The site in question asks a binder to handle two kinds of chemistry side by side. A helical stretch of the target exposes leucines and glycines, a greasy, low-relief surface bordered by glutamines and basic residues, while a neighboring loop is rich in acidic side chains. A partner has to cover the nonpolar part without burying polar groups that then have nothing to pair with.

The target is a Roadblock/LAMTOR2 domain-containing protein from Nitrososphaerota, possibly just one domain of it: MIMDYDQICKNVLGIDPKVRFAGICDETGETKYGGMREGLTSLLSPQESQKSNLQAVGRWGLRKSLTSKTGRGIYAMTQYEKLTRITIPLDDDHLLVVTTEVDADHRNIINNTLKLIQQ

The starting design is a 66-residue minibinder: NKEEKKEMKKEIVKPAFKIAVAITYSVYQIAEDNGGGSDLSKLLVSLANTFLEKVIDLSVKFLNSD

Predicted starting complex, target first:
Amino acid sequence: MIMDYDQICKNVLGIDPKVRFAGICDETGETKYGGMREGLTSLLSPQESQKSNLQAVGRWGLRKSLTSKTGRGIYAMTQYEKLTRITIPLDDDHLLVVTTEVDADHRNIINNTLKLIQQ
Amino acid sequence: NKEEKKEMKKEIVKPAFKIAVAITYSVYQIAEDNGGGSDLSKLLVSLANTFLEKVIDLSVKFLNSD
Repeated sequence: MIMDYDQICKNVLGIDPKVRFAGICDETGETKYGGMREGLTSLLSPQESQKSNLQAVGRWGLRKSLTSKTGRGIYAMTQYEKLTRITIPLDDDHLLVVTTEVDADHRNIINNTLKLIQQ
Repeated sequence: NKEEKKEMKKEIVKPAFKIAVAITYSVYQIAEDNGGGSDLSKLLVSLANTFLEKVIDLSVKFLNSD
């Protein structure tokens, strides 16, 4: 059965009201599924968001070179002054991007997100 | 149409970006082989980072061009 990426994004937004964005991008950084929570405005323009996503794709590509030593990477989190950004590889072609308010319960959000994508 | 053109651009960017990441990784390996913390190694890492950032900027620009 193929994973339902739209439903995953909806469910991730449902984990916590402080989740601002749950989207899945492809290898070019284009968000193909999900997006911002209704009523919120992104801090980044569409092109800035795609650039940020493509940067994340590149960083995950570099991490793959260490898999034989560290095991596969599971998630990455970047804490900014204005928001938190979490990225999780779903498969070779897709990256889940989650942004939250800086004071969100990040550990709980990450743990529940990981449970959702394993189901 | 616009969607077909965008999909064609993606088919160019995908392999080009994978190659750019591979080049970046190779330069990092060369930097590590030259003593990790040396001035040469720091220069190599800086050049690799700049290269990858330039490729990212050009990729986004290309994907969003008319």

All structures and binding effects described here come from computational prediction, and none from a laboratory measurement.

The binder meets the target with two helices. On the first, Lys6, Lys10, Lys14 and Lys18 face the target's acidic loop, while Phe17, Val21 and Tyr25 lie against the helical stretch. The second contributes Glu53, Ile56, Asp57, Val60, Leu63 and Asn64. Each variant mutates the best design so far, called the reference, and is compared with it.

Relative to the starting reference, Asn64 to Thr seems to leave predicted complex formation unaffected. Near the end of the binder's second helix, Asn64 rests against the target's Gln47 and hydrogen-bonds to its Gln50. Threonine keeps the contact with Gln47 and moves the hydrogen bond there too. One small polar residue apparently serves as well as the other, and the reference stays.

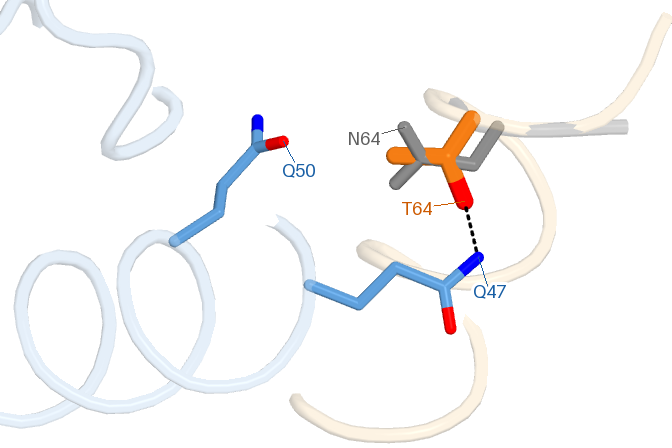
Asn64 to Thr beside the target's Gln47 and Gln50, with the old side chain in gray, the new one in orange and target residues in blue. These views use one predicted model apiece and draw its polar contacts as dashes; a bond that most other predictions lack is treated as absent in the text.

Lys10 to Gln, Lys18 to Arg and Tyr25 to Gln together make a neutral change in predicted binding. All sit on the first helix. Gln10 still touches the target's Thr28 but gives up the salt bridges to Asp26 and Glu30, along with an awkward closeness to the like-charged Lys32. Arg18 keeps the bridge to the target's Glu27 and also reaches Asp93, while Gln25 lies against the target's Ser65 as tyrosine does. Gains and losses may cancel, or each may simply be small.

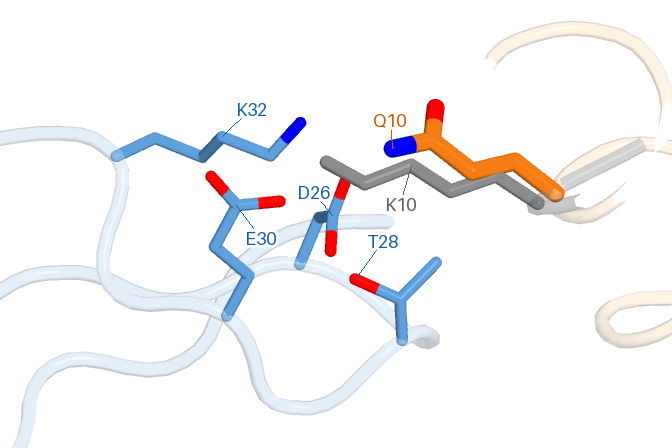
Lys10 to Gln, with the target's Asp26, Thr28, Glu30 and Lys32.

With Leu63 to Ala, the binder is predicted to bind the target less tightly. Leu63 lies late in the second helix, against Thr28 of the target's loop. The variant has no reliably modelled placement, so its contacts cannot be read. Since alanine removes most of the side chain, a reasonable inference is that leucine fills space that matters.

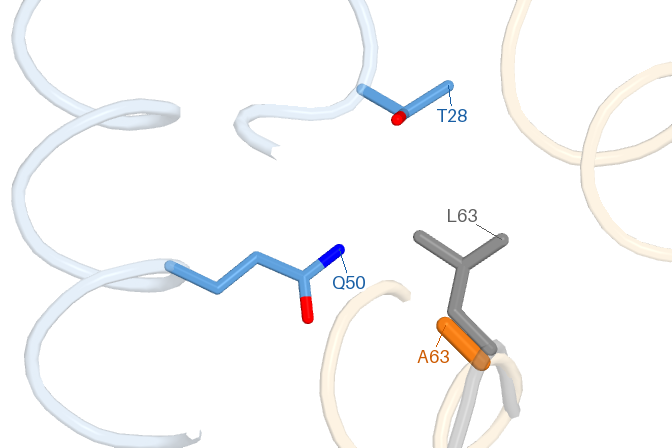
Leu63 to Ala, with the target's Thr28 and Gln50.

Phe17 to Gln yields a binder expected to grip the target less firmly than the reference. From the first helix, the phenylalanine ring covers the target's Leu54, Val57 and Gly58. With glutamine, the complex becomes uncertain. An amide pays to shed its water, and this nonpolar patch probably offers little in return.

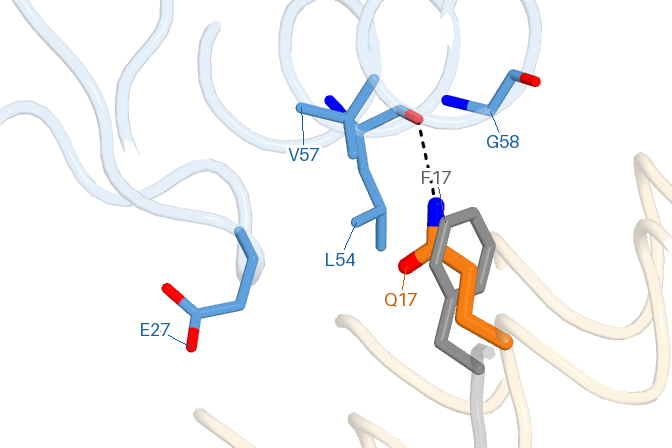
Phe17 to Gln, with the target's Glu27, Leu54, Val57 and Gly58.

Leu63 to Phe makes the binder bind worse in the prediction. Leucine's contact with the target's Thr28 gives way to a model too uncertain to interpret. Phenylalanine is amply hydrophobic, so greasiness alone seems insufficient. Taken with alanine, this suggests a position sensitive to size and shape.

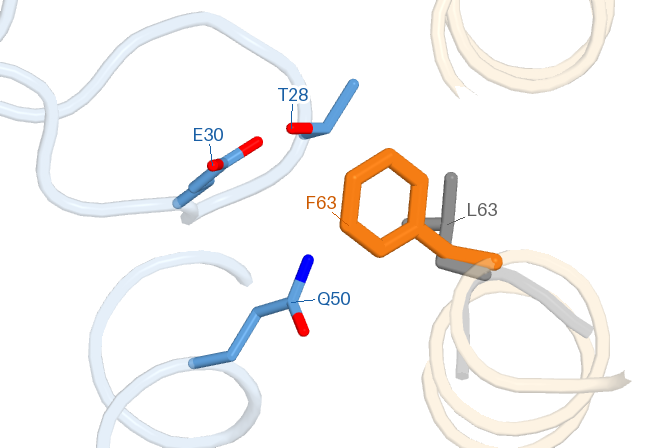
Leu63 to Phe, with the target's Thr28, Glu30 and Gln50.

Val21 to Ile, Tyr28 to Phe and Asn64 to Asp, taken together, seem to disfavor the modelled complex. In the reference, the binder's Val21 sits against the target's Gly61 and Leu62, its Tyr28 grazes that same leucine, and its Asn64 meets the target's Gln47 and Gln50. The variant adds bulk, removes a hydroxyl and introduces a negative charge, and no dependable arrangement emerges. Even conservative-looking mutations can be costly as a group, though the cost cannot be assigned to any one.

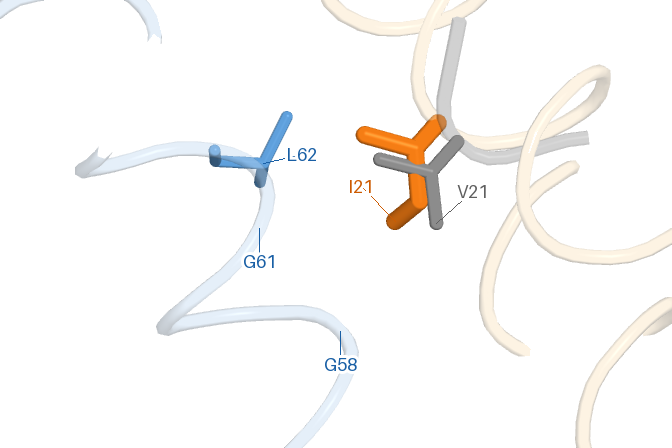
Val21 to Ile, with the target's Gly58, Gly61 and Leu62.

Val60 to Gln is a setback for predicted binding. This second-helix valine nestles against the target's Gln50 and Lys51, whose polar tips sit on stalks of nonpolar carbon. The variant's position on the target is unresolved. Polar neighbors do not always call for a polar partner, and a compact hydrophobic group plausibly fits here better than a long amide.

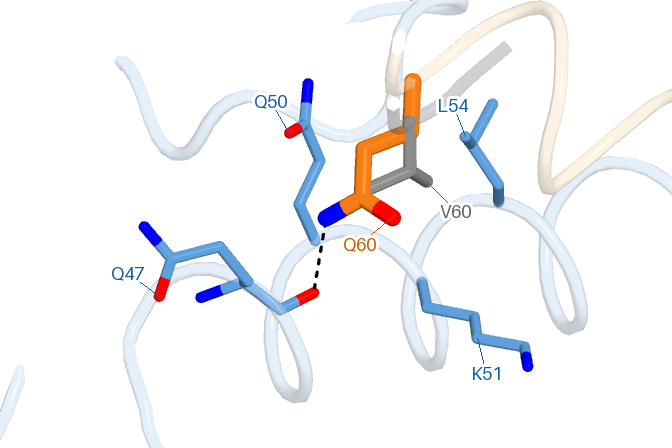
Val60 to Gln, with the target's Gln47, Gln50, Lys51 and Leu54.

With Glu53 to Asp, the binder appears in the model to bind about as tightly as before. Glu53, on the second helix, hydrogen-bonds to the target's Gln55, whereas the shorter aspartate forms a salt bridge with the target's Lys51. The acid changes partners, and the exchange looks roughly even.

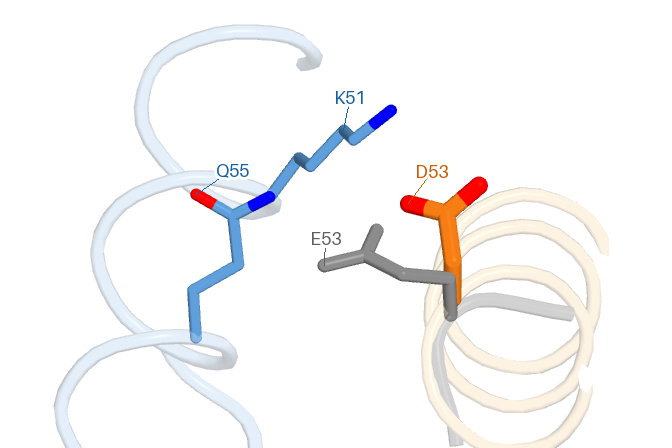
Glu53 to Asp, with the target's Lys51 and Gln55.

Leu63 to His yields a binder with a weaker predicted grip than the reference. Histidine puts a polar ring where leucine meets the target's Thr28. The model does not settle on a trustworthy complex, so the cause is an inference, but a flat ring again seems a poor substitute for a branched aliphatic chain.

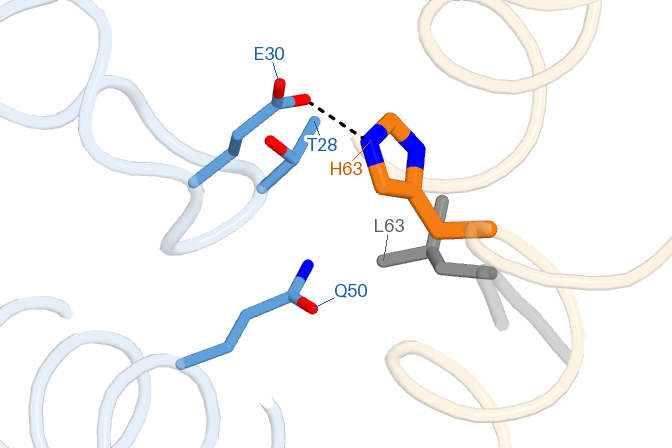
Leu63 to His, with the target's Thr28, Glu30 and Gln50.

Combining Lys18 to Arg, Thr24 to Gln and Asn64 to Asp makes predicted binding worse. In the reference, Lys18 pairs with the target's Glu27, Thr24 on the same helix brushes the target's Leu62, and Asn64 hydrogen-bonds to the target's Gln50. The variant's own contacts are indeterminate. Asp64 has now appeared in two losing combinations, which makes it a suspect, but it has not been examined alone.

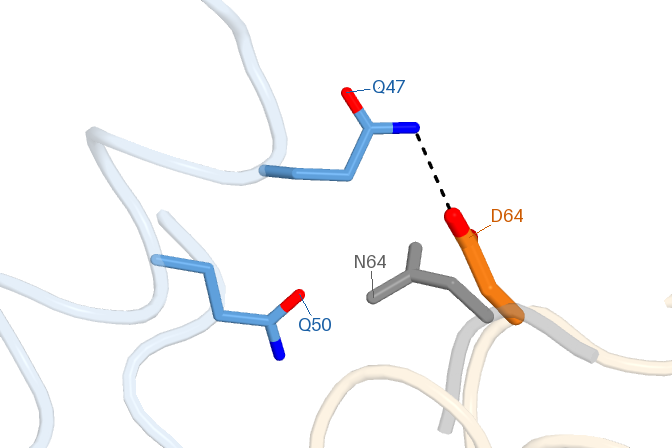
Asn64 to Asp, with the target's Gln47 and Gln50.

Relative to the reference, Glu53 to Leu, Leu63 to His and Asn64 to Arg seem to strongly disfavor predicted complex formation. They remove the acid that bonds to the target's Gln55, replace the leucine against its Thr28 and put a long cation by its Gln47 and Gln50. No credible binding arrangement results. His63 is unfavorable alone, and the larger drop suggests that one or both of its companions add to the damage.

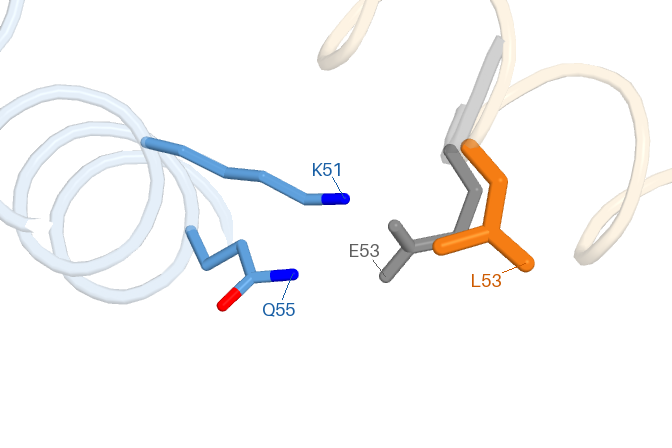
Glu53 to Leu, with the variant laid onto the earlier design's pose and the target's Lys51 and Gln55 drawn.

Lys18 to Arg by itself is a neutral change in the prediction. Arginine preserves the salt bridge to the target's Glu27, while the binder's nearby Lys14 loses touch with the target's Thr28. Either cation seems to serve. This also points to Gln24 or Asp64 as the likelier trouble in the earlier combination that contained them.

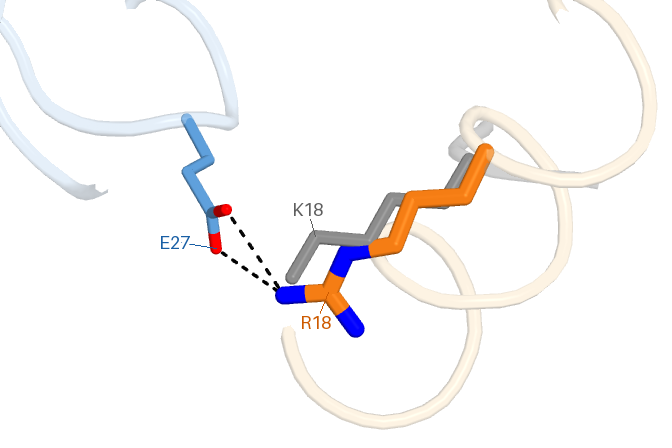
Lys18 to Arg, with the target's Glu27.

With Asn64 to Trp, the binder is predicted to bind the target far more tightly. Tryptophan retains both the contact with the target's Gln47 and a hydrogen bond to its Gln50, and extends onto its Pro46. The binder's Val60 meanwhile shifts from Gln50 toward Gln47. An indole offers a broad face as well as an NH donor, and proline rings sit well against aromatics, so the gain probably comes from covering more surface without sacrificing the polar interaction. This variant becomes the reference.

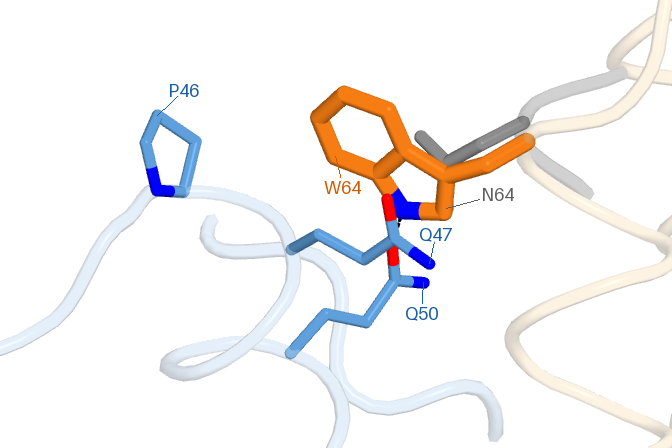
Asn64 to Trp, with the target's Pro46, Gln47 and Gln50.

Leu63 to Tyr yields a binder expected to grip far less firmly than the new reference. With Trp64 in place, Leu63 only skims the target's Thr28 and Gln50. Tyrosine hydrogen-bonds to the target's Glu30 and leans on Gln50, and the binder's Val13 and Val60 gain contacts with the target's Thr28 and Gln50, respectively. These added contacts do not explain the loss. Smaller and ring-bearing replacements have all fared badly, so leucine's shape may matter, perhaps partly for packing within the binder.

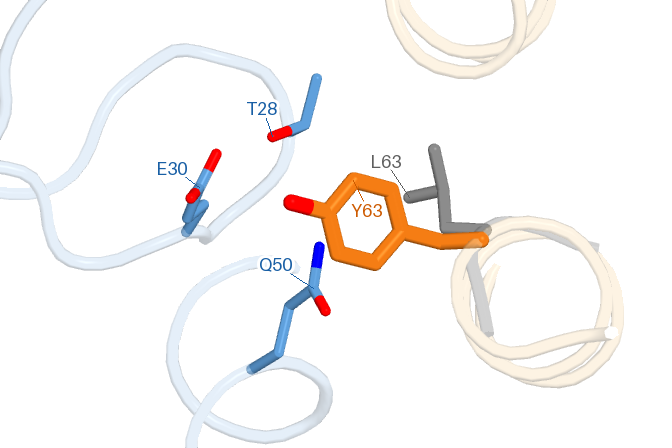
Leu63 to Tyr, with the target's Thr28, Glu30 and Gln50.

Phe17 to Met, Leu52 to Phe and Ile56 to Val together make the binder bind better in the prediction. Met17 keeps the contact with the target's Leu54 but leaves its Val57 and Gly58. On the second helix, where Leu52 hardly reaches the target's Leu62, Phe52 lies against the target's Gly58 and Arg59. Val56 holds isoleucine's contacts with the target's Leu54 and Gln55. The binder's Lys10, Val21 and Asp57 also settle against the target's Glu30, Gly58 and Lys51, respectively.

Glycine leaves room for a ring to approach the backbone, and that coverage now comes from the other helix. Methionine, unlike glutamine, also keeps position 17 nonpolar. The gain may reflect a better distribution of bulk, but the credit belongs to the set, which is carried forward in the new reference.

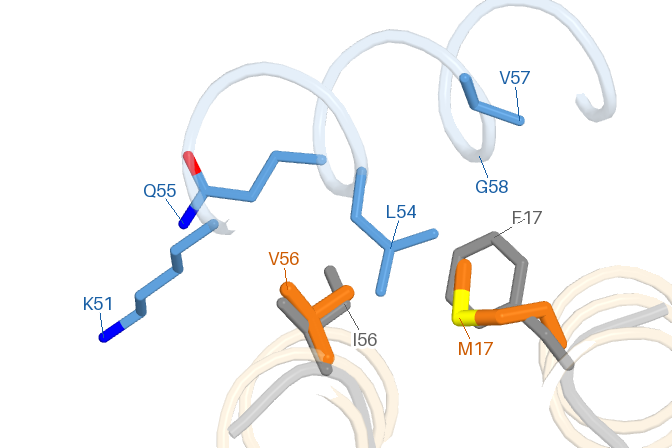
Ile56 to Val and Phe17 to Met, with the target's Lys51, Leu54, Gln55, Val57 and Gly58.

Tyr25 to Leu, Ser26 to Ala and Gly36 to Pro seem to leave predicted complex formation unaffected. Leu25 keeps the contact with the target's Ser65 and adds one with its Leu62. The binder's position 26, in the first helix, and position 36, in a loop, have no lasting contact with the target before or after. The extra packing brings no evident benefit in this combination, and the reference stays.

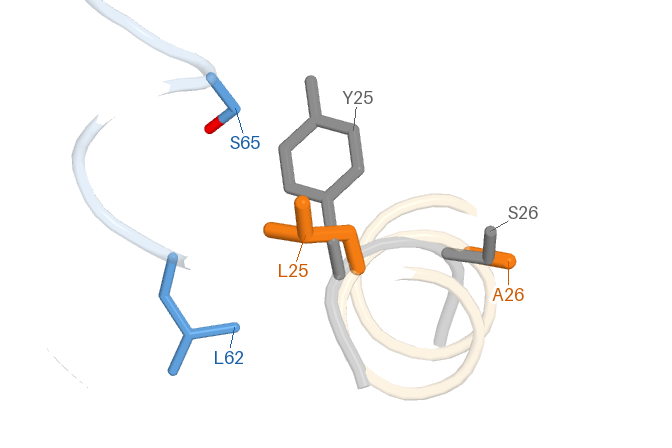
Tyr25 to Leu and Ser26 to Ala, with the target's Leu62 and Ser65.

The best design overall therefore carries Phe17 to Met, Leu52 to Phe, Ile56 to Val and Asn64 to Trp. It is predicted to bind far better than the starting design, with a confidently modelled interface.

Its sequence is: NKEEKKEMKKEIVKPAMKIAVAITYSVYQIAEDNGGGSDLSKLLVSLANTFFEKVVDLSVKFLWSD

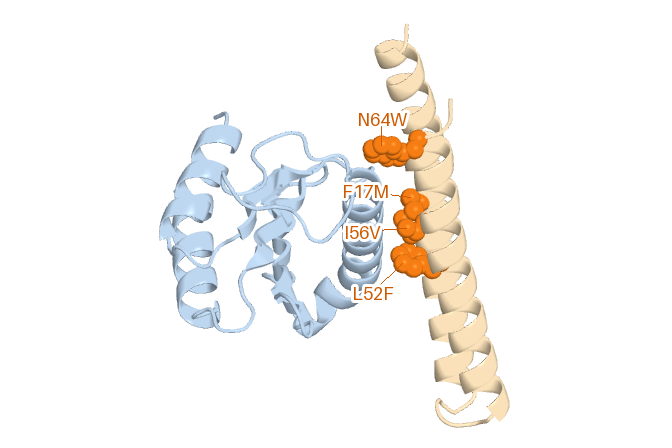
The whole final complex, with the target in pale blue, the binder in pale orange and side chains that differ from the start as orange spheres.

For this target, the predictions favor a nonpolar center over its helical stretch from Leu54 to Leu62, supplied by the binder's Met17, Val21, Phe52 and Val56, with a compact Val60 alongside. The clearest single gain is tryptophan at binder position 64, covering the target's Pro46 and Gln47 while hydrogen-bonding to its Gln50. Around this center, the favored design sets cations at positions 6, 10, 14 and 18 against the acidic loop, and acids at 53 and 57 near the target's Gln55 and Lys51. This rim looks more forgiving, accepting Lys or Arg at 18, Glu or Asp at 53 and, in combinations, Gln at 10 and Gln or Leu at 25.

The predictions argue against glutamine at binder positions 17 and 60, and against replacing Leu63 with alanine or a ring, even one that adds a hydrogen bond. Charged residues at 64 deserve caution too, although they appear only alongside other mutations.